# Reading a Minibinder Interface on the Letm1 RBD Domain

The target is the Letm1 RBD domain of LETM1 domain-containing protein 1 from Xenopus tropicalis. Its site combines helical surface with neighboring loops.

Target sequence: IYHRMRVEAYPEILDGLLNAVPKLSERNLRNQMFQLCTQVQHGTHPQVENLHAVCTAFSGPPLGMKRLDVQQMKALSRVMFLTPHLPAFLLQHRLGSHICEIQNLDCALLKLGVNELSEEELKRACYIRGLNSTHLSREDCETWLHCWLQLSSMLKVSEASLLLHCMVLLSANYLQSIKQ

Starting minibinder, 92 residues: SAFEEFVRLVPSEESQHEVRDLLGVADDIMGFVAKARAEKPGDEAERLAAEILGVLEAYQAHVAREIAKRHGLDEEELAPLIRRIVDGHLAQ

Predicted structure:
Amino acid sequence: IYHRMRVEAYPEILDGLLNAVPKLSERNLRNQMFQLCTQVQHGTHPQVENLHAVCTAFSGPPLGMKRLDVQQMKALSRVMFLTPHLPAFLLQHRLGSHICEIQNLDCALLKLGVNELSEEELKRACYIRGLNSTHLSREDCETWLHCWLQLSSMLKVSEASLLLHCMVLLSANYLQSIKQ
Amino acid sequence: SAFEEFVRLVPSEESQHEVRDLLGVADDIMGFVAKARAEKPGDEAERLAAEILGVLEAYQAHVAREIAKRHGLDEEELAPLIRRIVDGHLAQ
């Protein structure tokens, strides 16, 4: 049930990102965002460098934490297993609080090292970050978490919305082995 | 405790998670109420607080209805239990 609820939200969130592309003021940023989202839709795992290249789109309009439309926030809440049935100001607060908590955990994980996690801990770390990790191999989870932590270490607090969307951008194509 | 009573009545991880999420919503709402009372004149603060608390009441009712529907339970029996869980949590 939780796995399906999360997976069904991924394409909704990707569509929301694509709908925001025309609202980006810079042409290079629009092109980079369009390429990123369409590559993910077509089954490609995004590179961390390409994710970081679009970070300014997520620190203000239209995709910053305080600028997300309510439907995007509801979909992101479903990925985090948080209720979507709240007004926008509360959705925004709860998403912000949860991604901030994850960022703090990311700092601790970078100091500890991914290799120090047991398989159960590794899968839980991926799971809270948006990946349906239960039936993935240890190697897949390590690869995923390394990409997540690499990006997380490059982002400022003001760019938290990008990390929030990486729950989908990094995870959407790990689901090919799970029945839709 | 009221939550332990709920777990025995509804042995569903999904429904138990929804109640835990409701408790998180309640905490967040109380934070907004406190902020409103700290930042606004008394009458405006209490009007805003009432509106924000209304969100909690509406969502709490939604949770009770959905869990009762999911498990074929009587909402009129389940809602007071969930209210006790929320009230007990906030009293801590």
């Amino acid at each position: 049930i939780y796995h399906r609820m999360r997976v069904e939200a991924y394409p909704e969130i990707l569509d929301g990102l694509l709908n925001a592309v025309p609202k980006l003021s810079e042409r290079n940023l629009r092109n980079q965002m369009f390429q990123l989202c369409t590559q993910v839709q077509h089954g490609t795992h995004p590179q961390v460098e390409n994710l970081h290249a679009v970070c300014t789109a997520f620190s203000g309009p239209p995709l910053g934490m305080k600028r997300l439309d309510v439907q995007q926030m509801k979909a992101l809440s479903r990925v985090m297993f948080l209720t979507p049935h709240l007004p926008a100001f509360l959705l925004q607060h709860r998403l912000g609080s949860h991604i901030c908590e994850i960022q703090n955990l990311d700092c601790a994980l970078l100091k500890l090292g991914v290799n120090e996690l047991s398989e159960e801990e590794l899968k839980r770390a991926c799971y809270i970050r948006g990946l349906n990790s239960t039936h993935l191999s240890r190697e897949d989870c390590e690869t995923w978490l390394h990409c997540w932590l690499q990006l997380s270490s490059m982002l400022k607090v003001s760019e938290a919305s990008l990390l929030l969307h990486c729950m989908v951008l990094l995870s959407a194509n790990y689901l090919q082995s799970i029945k839709q | 405790s009221a939550f332990e009573e709920f777990v025995r009545l509804v042995p569903s991880e999904e429904s138990q998670h929804e109640v835990r999420d409701l408790l998180g919503v309640a905490d967040d709402i109380m934070g907004f109420v406190a902020k409103a009372r700290a930042e606004k004149p008394g009458d405006e603060a209490e009007r805003l607080a009432a509106e924000i608390l209304g969100v909690l009441e509406a969502y709490q009712a939604h949770v009770a209805r959905e869990i009762a529907k999911r498990h074929g339970l009587d909402e009129e029996e389940l809602a007071p239990l969930i209210r006790r869980i929320v009230d007990g949590h906030l009293a801590q």

Every structure and outcome here is a prediction drawn from a modeled interface, with nothing measured.

The site includes target I1, Y2 and M5, a loop stretch from F81 to P87, and a helix bearing F89, L90, H93 and R94. The binder faces it with helices 2 and 3. Each round makes substitutions in the best binder so far, called the reference, and is compared with it.

## The rim and center of the binding face

What do A38E, E51F and G88A do at positions without steady target contact? Predicted binding is essentially unchanged, and the starting design remains the reference. Binder F51 now rests against target F89, while E38 and A88 stay clear. Other contacts come and go, with binder H17 losing its hydrogen bond to the target F81 backbone, so gains and losses may cancel.

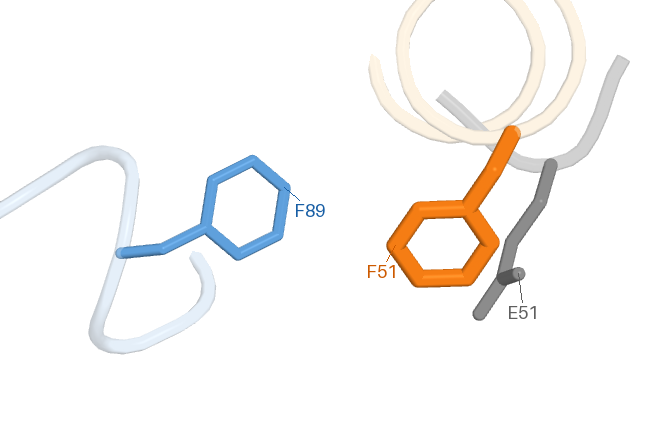
E51F beside target F89, with the old side chain gray, the new one orange and the target blue. The close-ups each come from a single predicted structure, whose polar contacts are dashed; only those that persist from model to model count as bonds in the text.

How about V25W with Y59Q? The pair ranks far lower. Binder V25 normally sits against target L86 and R94, while binder Y59 hydrogen-bonds to target T83 and touches L86. The variant cannot be placed reliably. Tryptophan may crowd the space that valine fills, but glutamine's share is unknown.

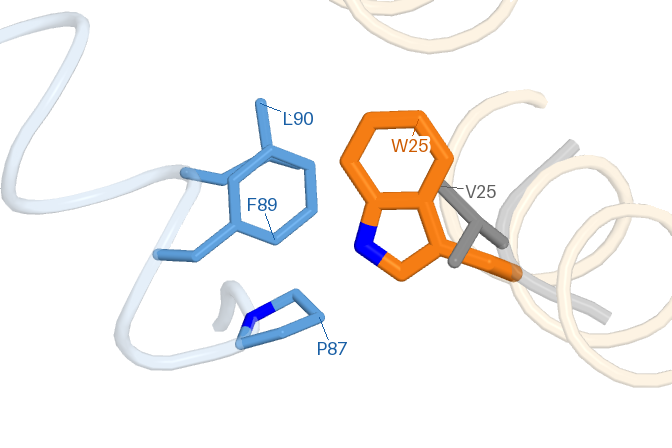
V25W in overlaid models, with target P87, F89 and L90.

What follows from D21E, D28H and F32M? Predicted binding is reduced. Binder E21 preserves the hydrogen bond to the target T83 backbone and the salt bridge to R94. Binder H28 hydrogen-bonds to target H93 but gives up aspartate's salt bridge to R94, and binder M32 no longer reaches target F89. The missing charge pair is one plausible cost.

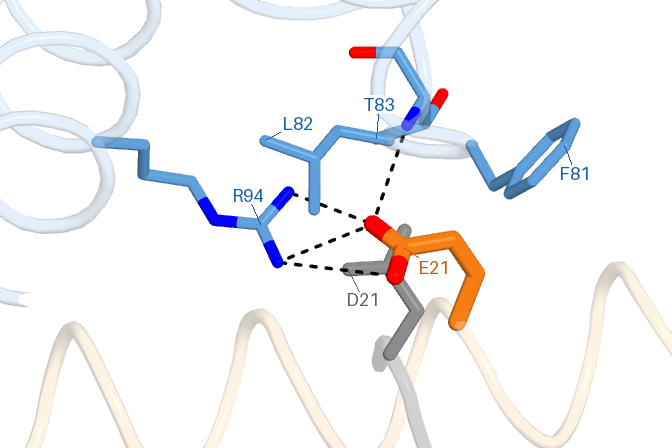
D21E with target F81, L82, T83 and R94.

Where do A34E, I52L and P80A place the design? It ranks about level, so none is kept. Binder L52 gains contact with target F89, the other two remain off the interface, and binder D28 stops packing against target R94. Touching F89 from the rim apparently does not guarantee a gain.

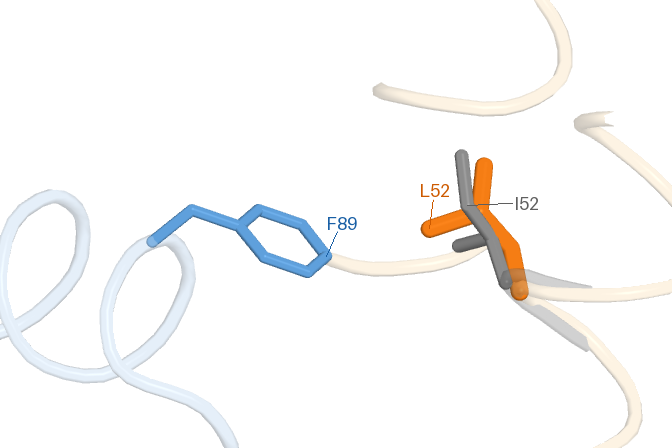
I52L beside target F89.

## Helix 2 and neighboring position 59

What happens with H17V, V25F and F32T? The variant underperforms heavily in silico and has no dependable docking arrangement. Valine's side chain cannot replace the hydrogen bond from binder H17 to target F81, and threonine offers target F89, L90 and H93 much less surface than phenylalanine. Bulk at position 25 may also matter.

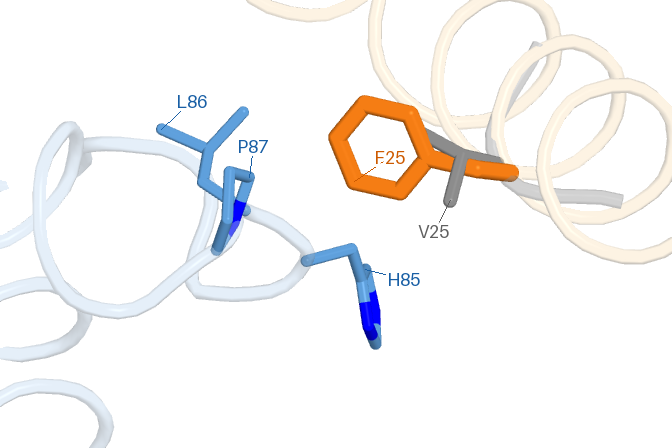
V25F in overlaid models, with target H85, L86 and P87.

And H17W, D21H and Y59N together? They rank lower, and the binder sits differently. The original residues hold target Y2 and the loop around T83. Now binder W17 meets target R94, binder H21 hydrogen-bonds to target E101, and binder N59 touches target N104. This suggests that the original loop hydrogen bonds help position the binder.

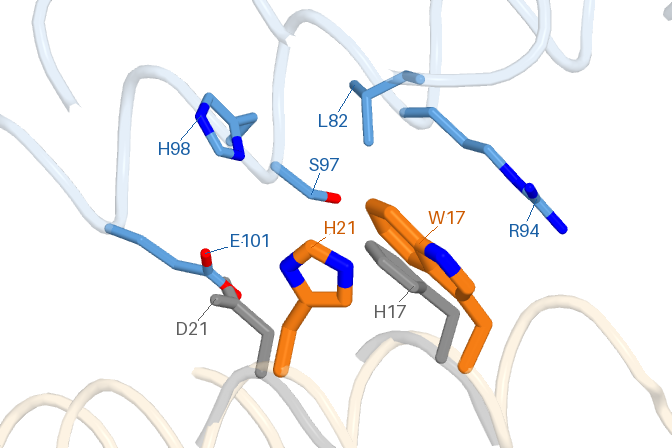
D21H and H17W in overlaid models, with target L82, R94, S97, H98 and E101.

How does F32M fare when paired with E14L? It roughly matches the reference in silico, and neither substitution is retained. Binder position 14 goes from grazing target I1 and Y2 to resting on I1. Binder M32 keeps target F89 and H93 but loses L90. Flexible, hydrophobic methionine seems a passable stand-in for the ring here.

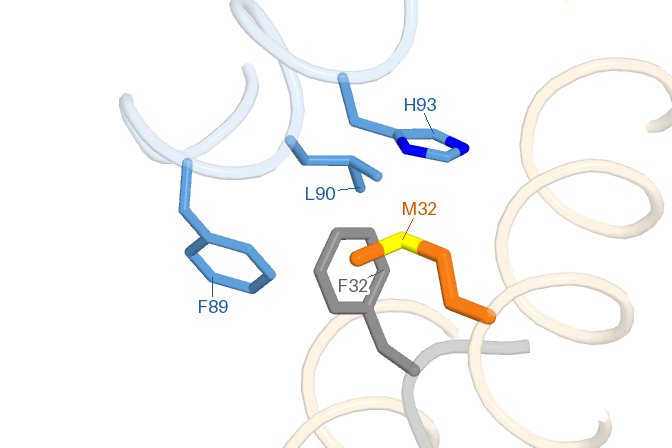
F32M with target F89, L90 and H93.

What if D21Q and V25D move a negative charge one turn along the helix? Predicted binding is sharply reduced, with no trustworthy model of the complex. Glutamine cannot form the salt bridge that binder D21 makes with target R94. Aspartate at position 25 would also put a charge against hydrophobic target L86, where shedding water is probably costly.

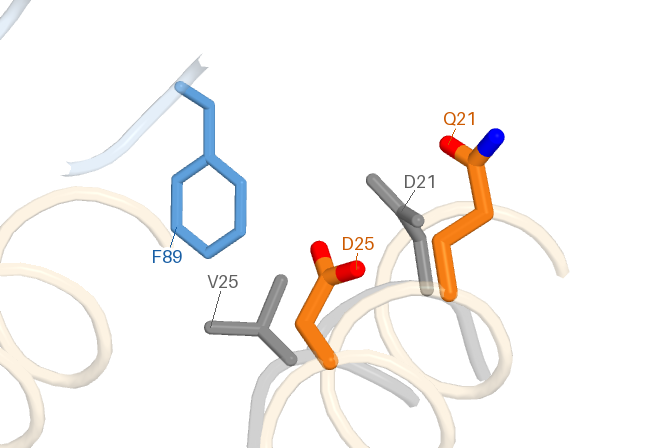
V25D and D21Q in overlaid models, with target F89.

What should we expect from D21S, F32S and Y59L? This design ranks far below the reference, and its placement is uncertain. It removes a charge facing target R94, a ring covering target L90 and a hydroxyl near target T83. Any of these losses could contribute.

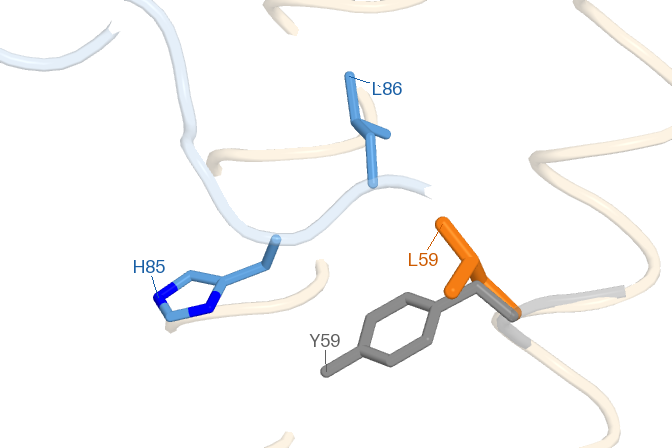
Y59L in overlaid models, with target H85 and L86.

## The target loop and its adjoining helix

What do V55I and H62R bring to helix 3? Predicted binding is greatly improved, and this variant becomes the reference. Binder I55 keeps valine's contact with target P87 and, being a carbon larger, also reaches F89. Where binder H62 only brushes target H85, arginine lies against it and forms a hydrogen bond. Longer reach plausibly helps at both positions, though neither is tested alone.

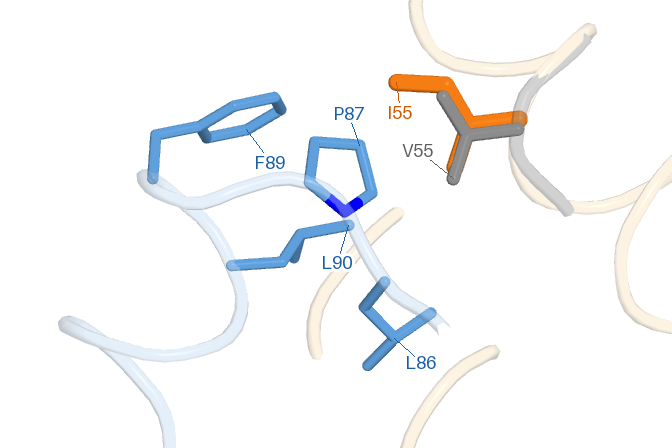
V55I with target L86, P87, F89 and L90.

On that background, how do V25D, D28Y and F32L behave? They underperform by a wide margin in silico, leaving the binding orientation unresolved. Aspartate again replaces the valine facing target L86, tyrosine removes a charged partner of target R94, and leucine replaces the aromatic ring beside target H93. Their separate costs cannot be read from this round.

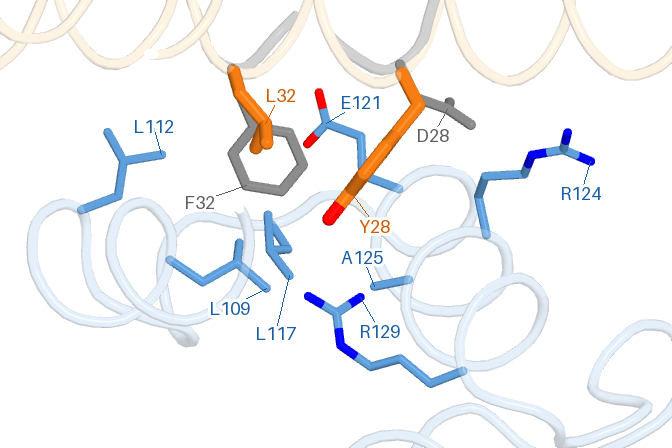
D28Y and F32L in overlaid models, with target residues including L109, L112, E121 and R124.

What about G24S, I29V and K69E? The design ranks slightly higher, and all three carry forward. Binder G24 hardly meets target R94, whereas serine hydrogen-bonds to it, a possible source of the small gain. Binder V29 touches target L90 just as isoleucine does, and position 69 has no steady contact either way.

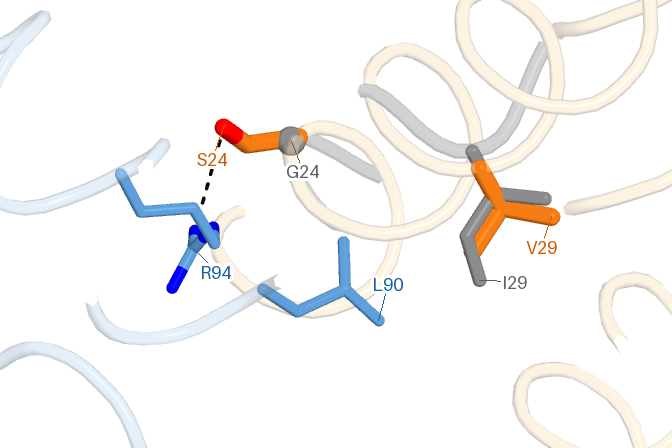
I29V and G24S with target L90 and R94.

## The target's N-terminal end, loop and surroundings

Where do E14Q, A45G and Y59E lead? They outperform the reference in silico and are adopted. Binder Q14 turns a glancing contact with target Y2 into packing and a backbone hydrogen bond, while G45 stays outside the interface. Binder E59 retains tyrosine's hydrogen bond to target T83 and its packing with T83 and L86, but leaves H85.

Elsewhere, binder D21 gains contact with target L82, and binder R62 loses its hydrogen bond to target H85. The closer fit at target Y2 may explain the gain, but no substitution is isolated.

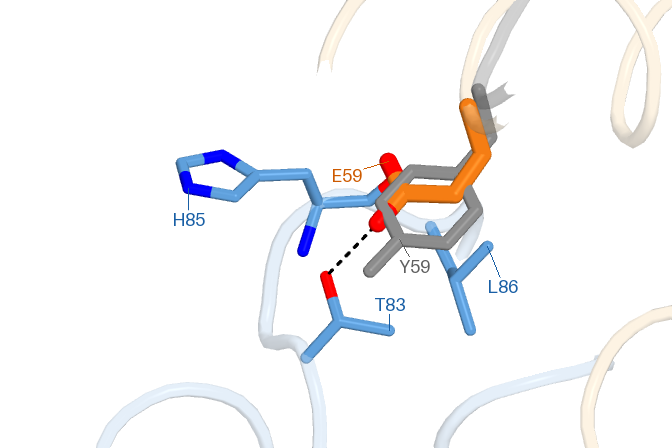
Y59E with target T83, H85 and L86.

What comes of Q14D, D21Y and F32N? Predicted binding is strongly reduced, and no convincing arrangement emerges. Shorter aspartate may fit target Y2 less well, tyrosine cannot pair by charge with target R94, and polar asparagine is probably a poor match for target F89 and L90.

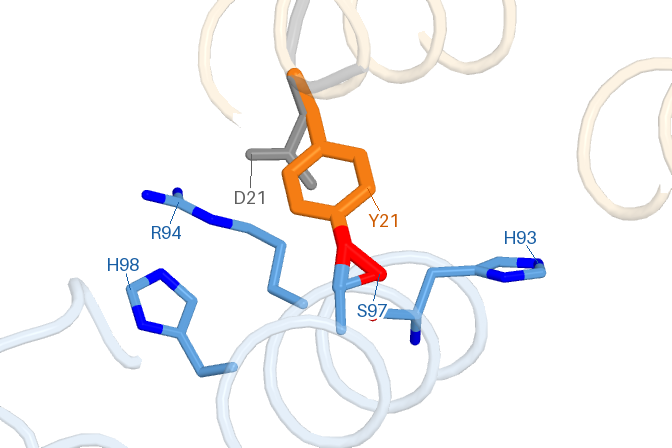
D21Y in overlaid models, with target H93, R94, S97 and H98.

How does the design respond to H17L, D28W and E59S? It ranks much lower, with a model too uncertain to supply new contacts. Leucine lacks histidine's hydrogen-bonding groups for target F81, tryptophan lacks the charge for target R94, and serine may be too short to reach target T83.

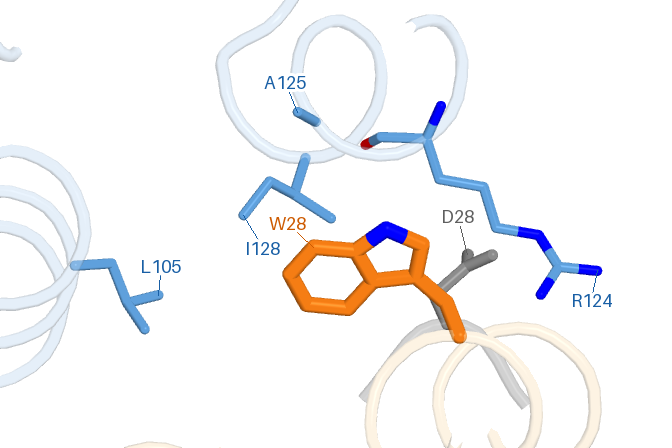
D28W in overlaid models, with target L105, R124, A125 and I128.

What is the effect of V19L, A58R and H71N? Predicted binding stays about the same, so the reference stands. None of these positions holds a steady target contact before or after. Binder Q14 picks up target I1 without evident benefit.

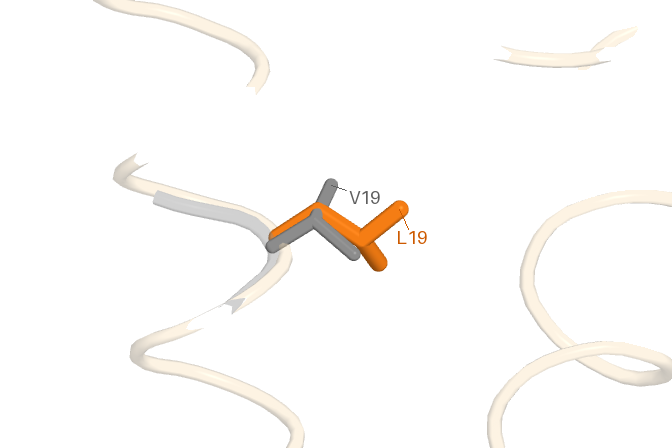
V19L, with no target residue near enough to be drawn.

## The whole interface

The best design comes from round 13 and ranks far higher than the start. It carries E14Q, G24S, I29V, A45G, V55I, Y59E, H62R and K69E, and its interface is predicted with confidence.

Final sequence: SAFEEFVRLVPSEQSQHEVRDLLSVADDVMGFVAKARAEKPGDEGERLAAEILGILEAEQARVAREIAERHGLDEEELAPLIRRIVDGHLAQ

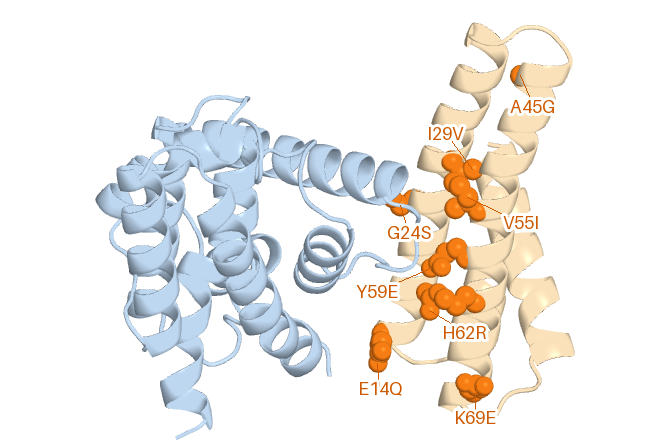
The final complex, with the target pale blue, the binder pale orange and side chains that differ from the start as orange spheres.

What, then, does this target want? On binder helix 2, the predictions favor aspartates at 21 and 28 around target R94, a compact valine at 25 against target L86, and phenylalanine at 32 over target F89, L90 and H93, with methionine apparently tolerated. Binder Q14, H17 and S24 supply hydrogen bonds to target Y2, F81 and R94, respectively.

On helix 3, they favor isoleucine at 55 against target P87 and F89, arginine at 62 beside target H85, and glutamate or tyrosine at 59 to hydrogen-bond with target T83.

Because substitutions always come in groups, each preference is an inference. With that caution, the predictions argue against bulk or negative charge at binder position 25, small polar residues at 32, and giving up H17 or the acids at 21 and 28.